# Substitutions in a helical minibinder against a TfoX/Sxy family protein

The target is a TfoX/Sxy family protein from Amnibacterium sp., possibly just one domain of it.

Target sequence: MANRVPESDAVFRDVVAGYAGSPAIEVKRMFGSDALCVDGKIACFVNGSGRLVAKLPEETSERLTRVGLAEPMALGGRKPMRGWFSVPLTEEVDWFALAGEAVEHVHALEQDKIDRA

Starting design: SISKKARRLIKALIKTLYKIRRLRRKVKAGKATDEDEEDLENAYKRKEELYEAIKAELGPSDNLRFFFVVLYNEIID

Folding the sequences together gives this model.
């Protein structure tokens, strides 16, 4: 098993439990941890460093970045992946609320794809 | 921080996923040949082999996890 941050995993487990009753939300297990999914797409999960990784709407990500609470996610240290941010577990951030925003955002993006098809 | 072997495997996976997407579209449109359907079956086998190889190479790293999330969302429906 990978090294994990137990406090972050416990908080996210409660977040997942809070959303698990919602009919459109799925939980997918990846590499020993859970991810919240909507419309077959992953919206958020917690990484091994204990940060919430989520696909966030631009207004939210810009607000959080401005105050140093969100960092863009990039693979290989290159150009950031559009919309993906990591957010620490702090008293200034509500992961439950952010997870809901991520789920709604991903759902909206998937609806846009259907509307354009 | 990602090894050269891992980068090659990930590139191969991306190519395989795009090939699967292209061939699935041909099958759905009724335009796939017998060779196309065989290629699609082989591509699915190759995908599974690449998933296992990448997991073995990188293990449960944050980079691998995030990369698969991106691939899952952007390529695999």
């Amino acid at each position: 098993m990978a090294n994990r941050v137990p406090e972050s995993d416990a908080v996210f487990r409660d977040v997942v439990a809070g959303y698990a009753g919602s009919p459109a939300i799925e939980v997918k297990r990846m590499f020993g941890s859970d991810a919240l999914c909507v419309d077959g797409k992953i919206a958020c999960f917690v990484n091994g460093s204990g940060r919430l990784v989520a696909k966030l709407p631009e207004e939210t990500s810009e607000r959080l970045t401005r105050v140093g609470l969100a960092e863009p996610m990039a693979l290989g240290g290159r150009k950031p992946m559009r919309g993906w941010f990591s957010v620490p577990l702090t008293e200034e951030v509500d992961w439950f609320a952010l997870a809901g925003e991520a789920v709604e955002h991903v759902h909206a993006l998937e609806q846009d794809k259907i509307d354009r098809a | 921080s990602i090894s050269k072997k891992a980068r090659r495997l990930i590139k191969a996976l991306i190519k395989t996923l795009y090939k699967i997407r292209r061939l699935r579209r041909k099958v759905k449109a009724g335009k796939a040949t017998d060779e196309d359907e065989e290629d699609l079956e082989n591509a699915y086998k190759r995908k599974e082999e690449l998933y296992e190889a990448i997991k073995a190479e990188l293990g449960p790293s944050d980079n691998l996890r995030f990369f698969f999330v991106v691939l899952y969302n952007e390529i695999i429906d």

The starting design is a 77-residue minibinder with three helices, and the model cannot place it on the target with confidence. Every structure and binding effect described here is computed, not measured. Each mutant is built on and compared with the working design, the best so far. Residues belong to the binder unless marked as the target's.

## 1. V69→Y and N73→W

With these two substitutions in helix 3, predicted affinity decreases. Both add aromatic bulk, but the pose is uncertain before and after, so no contact explains the drop. The starting design stays.

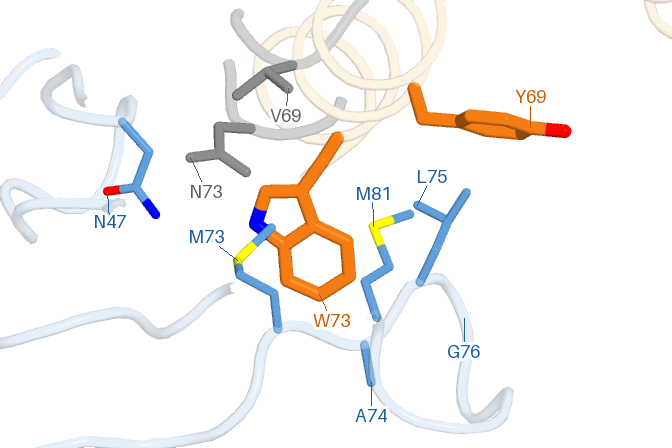
V69→Y and N73→W near target M73, L75 and M81, with the old binder laid onto the new pose, old side chains gray, new ones orange and target residues blue. Throughout, dashed lines are the polar contacts of just the one model drawn; some don't hold up in repeat predictions, and the text doesn't count them.

## 2. N73→E and I76→W

This pair, also in helix 3, is predicted to weaken binding. It introduces a negative charge and a large ring, but without a reliable pose neither can be linked to the loss.

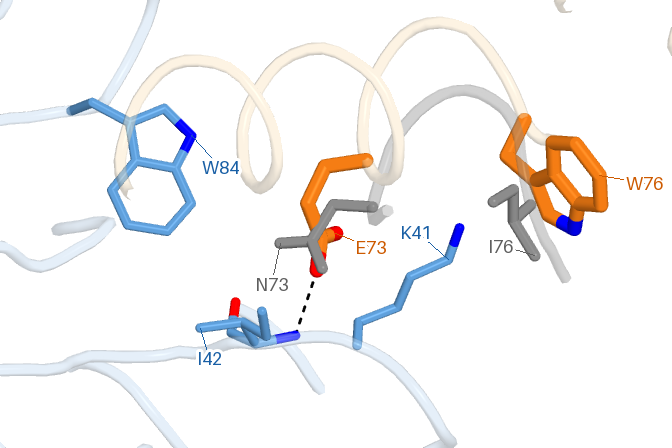
N73→E and I76→W with target K41, I42 and W84.

## 3. F66→M

The mutant is about as likely to bind as the starting design, by the model. Methionine keeps this helix 3 position hydrophobic while making it more flexible. Placement remains uncertain, and F66 stays.

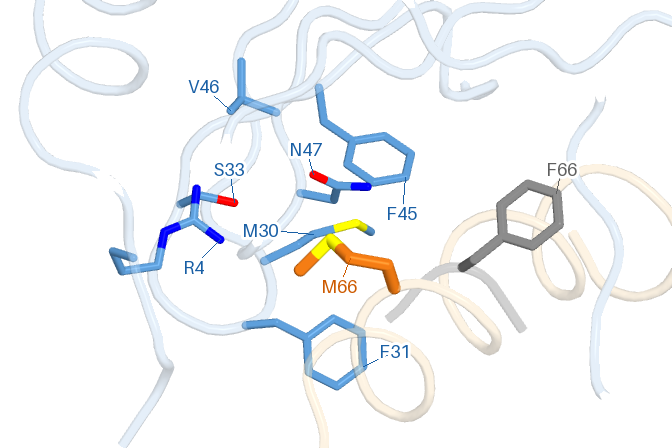
F66→M with target M30, F31 and F45.

## 4. V69→A

Shortening this helix 3 side chain lowers predicted affinity. Alanine offers less hydrophobic surface than valine, though there is no trustworthy interface in which to check whether that matters.

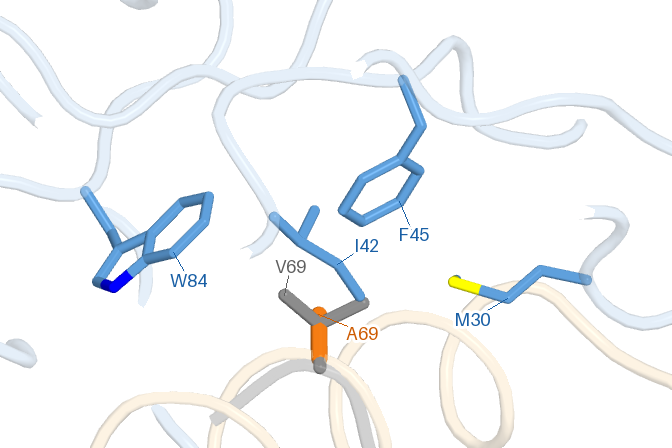
V69→A with target M30, I42, F45 and W84.

## 5. A56→K and N63→D

Predicted affinity increases sharply, and the mutant becomes the working design. A confident pose now appears, yet K56 in helix 2 makes no consistent target contact and D63 in helix 3 only grazes target A74. The effect may be indirect, perhaps through aspartate stabilizing the start of helix 3, but the substitutions cannot be credited separately.

In this pose, helix 3 lays F66 and V69 against a hydrophobic target surface that includes W84, while helix 2 runs along target residues K28 to G32.

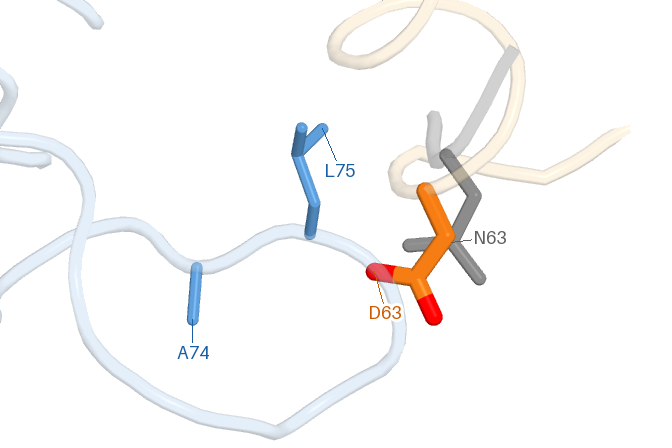
N63→D with target A74 and L75.

## 6. F66→Y and V69→A

The mutant is far less likely to bind, by the model, and adopts a different pose. In the working design, F66 nestles among target V53, M73, A74, L75, M81 and W84. Y66 instead lies against target M30, F31, F45 and N47 and hydrogen-bonds to target R4. V69 rests on target F31, I42, F45 and W84, whereas A69 only brushes target M30 and I42. A hydroxyl may suit the greasy pocket poorly, and alanine may underfill its site.

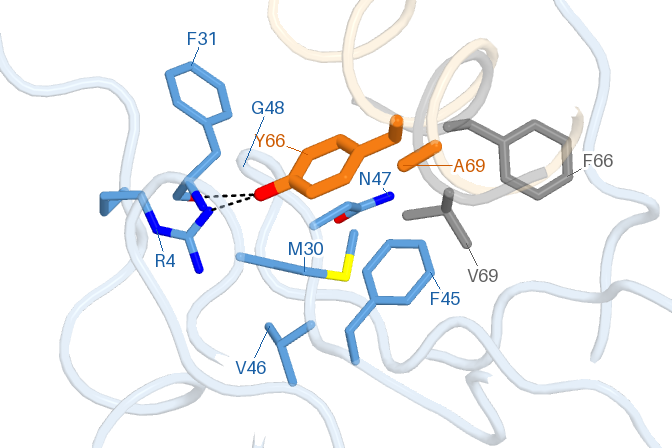
F66→Y and V69→A with target R4, M30, F31 and F45.

## 7. L17→Y

This helix 1 substitution is predicted to weaken binding greatly. L17 makes only glancing contact with target F31, and Y17 has no lasting contact at all. The pose shifts: V69 gains target M30, but L13 loses target F31, Y44 loses target K28, and K47 loses its hydrogen bond to the backbone of target R29. The larger ring may disturb how the binder's helices fit together.

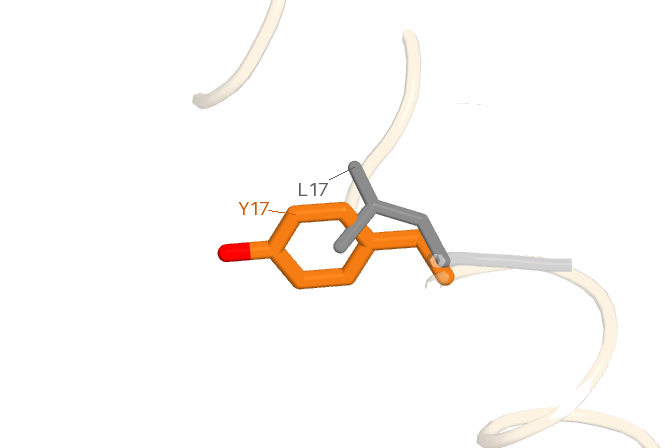
L17→Y, with the old binder laid onto the new pose and no target residue close enough to draw.

## 8. E48→A and F66→I

Predicted affinity falls steeply, and the pose is no longer reliable. E48 in helix 2 lies along target R29, M30 and F31 and hydrogen-bonds to the target backbone from M30 to G32, which alanine's side chain cannot do. Branched isoleucine may also fill the F66 pocket poorly. Either change could account for the loss.

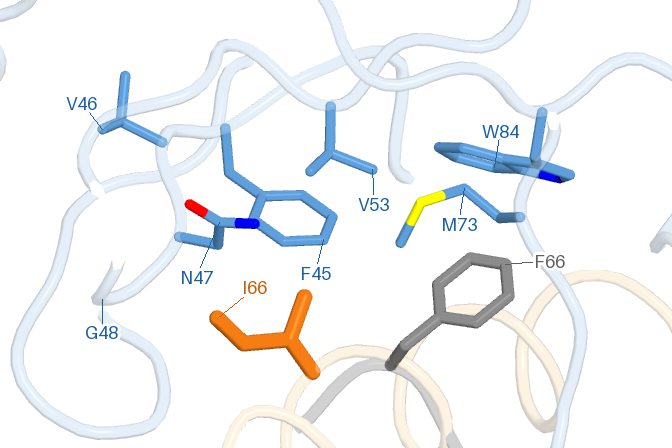
F66→I with target F45, V53, M73 and W84.

## 9. Y44→K and I76→H

Together these make the binder much less likely to bind, by the model. Y44 in helix 2 leans on target K28, while K44 finds no stable partner, possibly because the lysines repel. In helix 3, I76's packing against target K41 gives way to a hydrogen bond from the H76 backbone. The pose shifts, L13 and K47 lose target F31, and K47's bond to target R29 breaks.

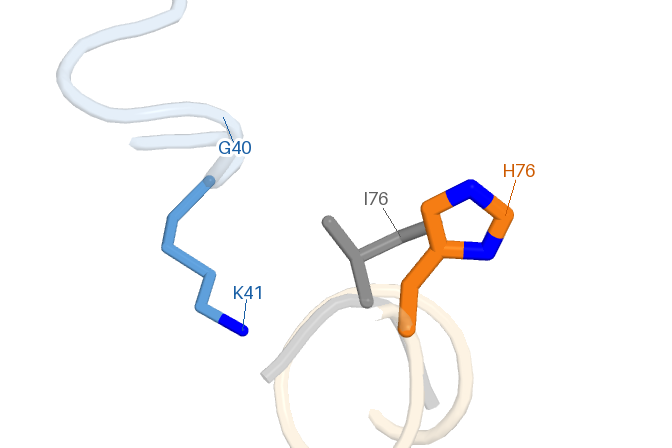
I76→H with target G40 and K41.

## 10. D62→N and F67→Q

These helix 3 substitutions are predicted to weaken binding severely. D62 hydrogen-bonds to target N47 and S49 and to the backbone of target G48 and S49. In the shifted pose, N62 merely skims target G48, F31 and the N-terminus. Q67 keeps F67's contact with target L75. The lost bonds suggest that this target loop prefers a carboxylate to an amide, although D62→N is not tested alone.

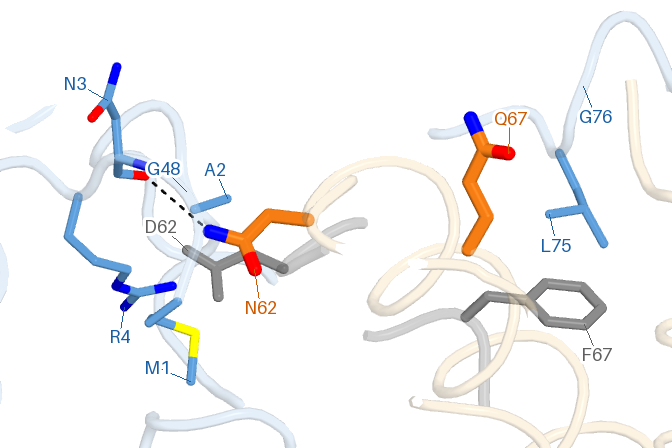
D62→N and F67→Q near target R4, G48 and L75, with the old binder laid onto the new pose.

## 11. R65→G and N73→D

Predicted affinity decreases greatly with this helix 3 pair, and the model can no longer settle on a pose. R65, despite the nearby positive charge of target R4, rests on target F45 and hydrogen-bonds to the backbone of target F31. N73 lies against target K41 and I42, with hydrogen bonds to both. Glycine removes a side chain and tends to destabilize helices, while aspartate lacks asparagine's side-chain hydrogen-bond donor. Both are plausible causes.

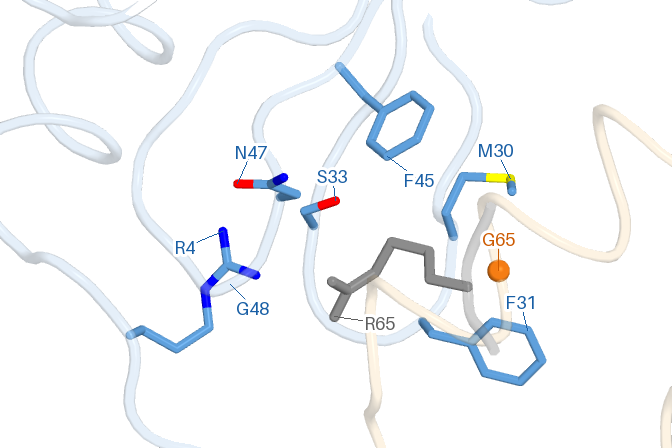
R65→G with target R4, F31, S33 and F45.

## 12. K47→Q

This helix 2 substitution is predicted to strengthen binding, and it joins the working design. Q47 keeps the contact with target F31 but gives up K47's hydrogen bond to the backbone of target R29. Elsewhere, Y44 gains target M30 and V69 loses target F31. A neutral side chain may sit more comfortably near positively charged target K28 and R29, outweighing the lost bond.

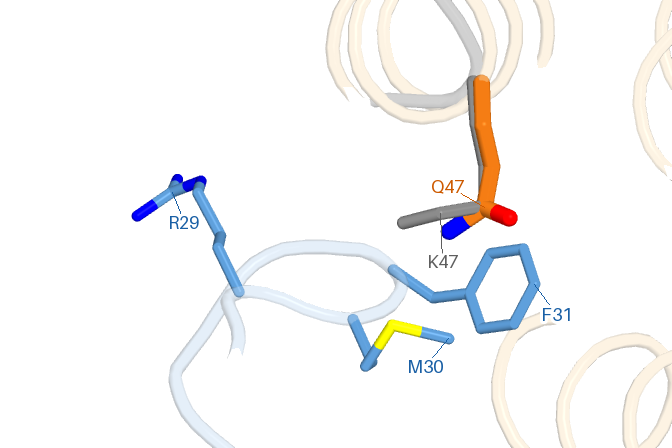
K47→Q with target R29, M30 and F31.

## 13. I76→V

Predicted affinity is essentially unchanged. I76, at the end of helix 3, now rests on target G40, whereas V76 hydrogen-bonds through its backbone to target K41. Y72 also loses target G40. This edge of the interface seems to tolerate a smaller side chain, but with no gain I76 stays.

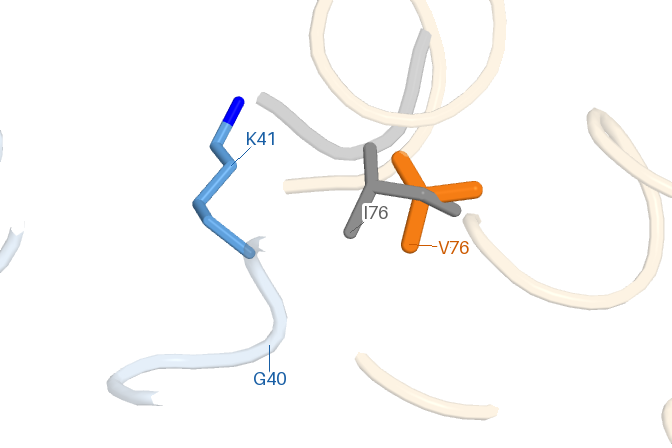
I76→V with target G40 and K41.

## 14. Y51→V and D63→Y

By the model, this mutant is far less likely to bind. Y51 in helix 2 covers target F31 and G32, while V51 reaches only F31. Y63 lies against target L75 and G76, more contact than D63's light touch on target A74 and L75. However, R65 loses its bond to the backbone of target S33, and Y72 loses target G40. Reduced cover of the target loop or a less stable start to helix 3 could be responsible.

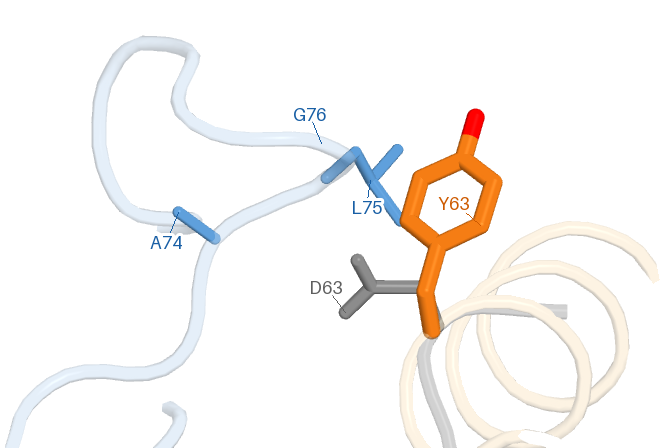
D63→Y with target A74, L75 and G76.

## 15. E48→L and F66→T

A large drop in predicted affinity follows. L48 cannot reproduce E48's hydrogen bonds to the backbone of target F31 and G32, and loses regular contact. Small, polar T66 leaves the F66 pocket and meets only target F45. As the pose shifts, I2 and I10 reach target R78, while Y44 and Q47 lose their contacts. As in mutant 8, the two positions change together, so their shares are unknown.

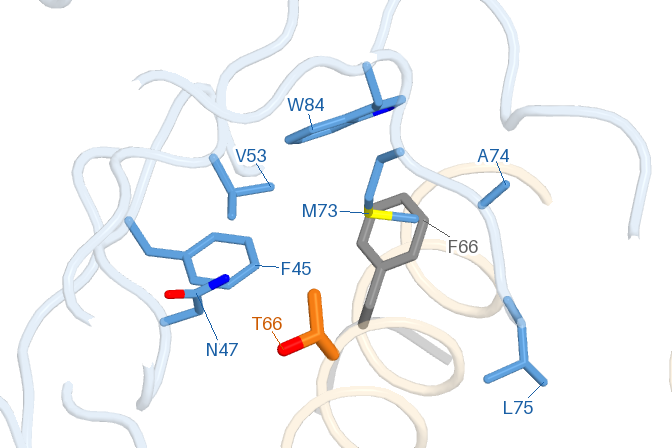
F66→T with target F45, V53, M73 and W84.

## 16. F67→H

This helix 3 substitution is predicted neither to strengthen nor to weaken binding appreciably. H67 lies against target L75 as F67 does. V70 gains target L75, and Y72 loses target G40. A more polar ring apparently serves equally well here, and F67 is retained.

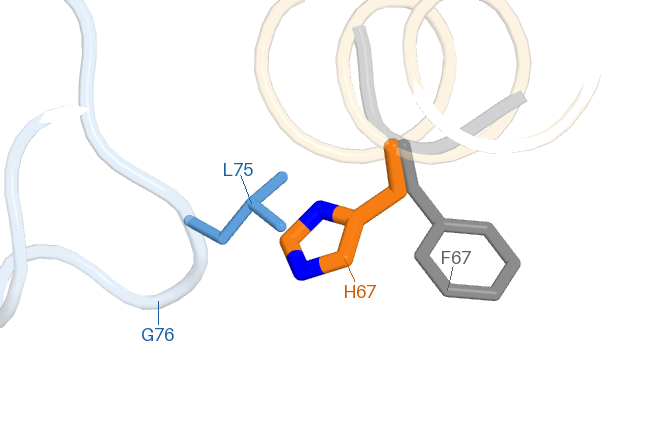
F67→H with target L75 and G76.

## 17. F67→Y and D77→Q

Predicted affinity holds about level, so the working design stands. Y67 preserves the contact with target L75. At the C-terminal tip, Q77 just grazes target K41 and K113, as D77 does, suggesting that the negative charge there contributes little.

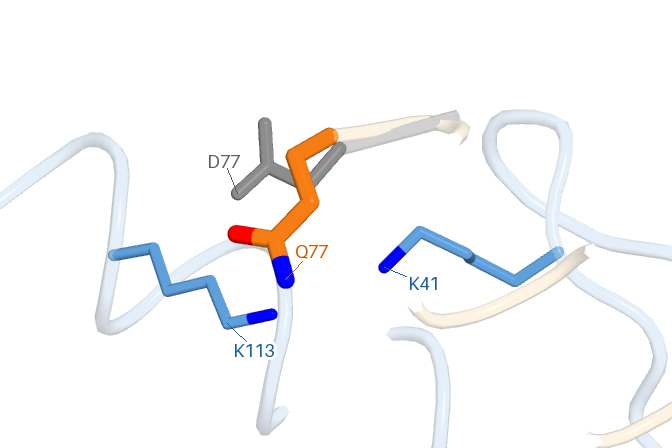
D77→Q with target K41 and K113.

## The final design and what the target wants

The best design is mutant 12, carrying K47→Q, A56→K and N63→D. It has a confident modelled interface and is predicted to bind far more strongly than the start.

Final sequence: SISKKARRLIKALIKTLYKIRRLRRKVKAGKATDEDEEDLENAYKRQEELYEAIKKELGPSDDLRFFFVVLYNEIID

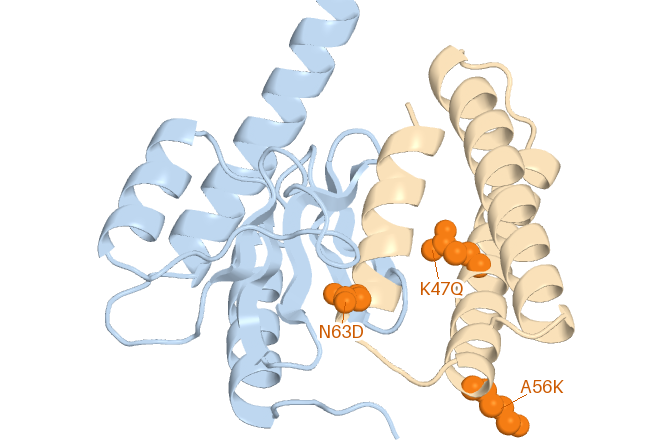
The final complex, with the target pale blue, the binder pale orange and side chains that differ from the start as orange spheres.

The predictions favor a hydrophobic center on helix 3: phenylalanine at 66 in the pocket lined by target V53, M73, L75, M81 and W84, and valine at 69 against target I42, F45 and W84. Around target M30 and F31, they favor cover from the aromatic Y44, Y51, F68 and Y72, with neutral glutamine preferred to lysine at 47.

Polar side chains secure this center in the model. E48 and R65 bond to the backbone around target F31, D62 to the target's N47–S49 segment, and N73 to the backbone of target I42. R24 adds an untested salt bridge to target E26. K56 and D63 are worth keeping together despite their minimal contact.

Position 67 accepts other rings, 76 accepts valine, and 77 appears to accept glutamine. The predictions argue against tyrosine at 17, alanine at 69, and stripping the pocket-filling or hydrogen-bonding side chains, though most of that last evidence comes from paired substitutions.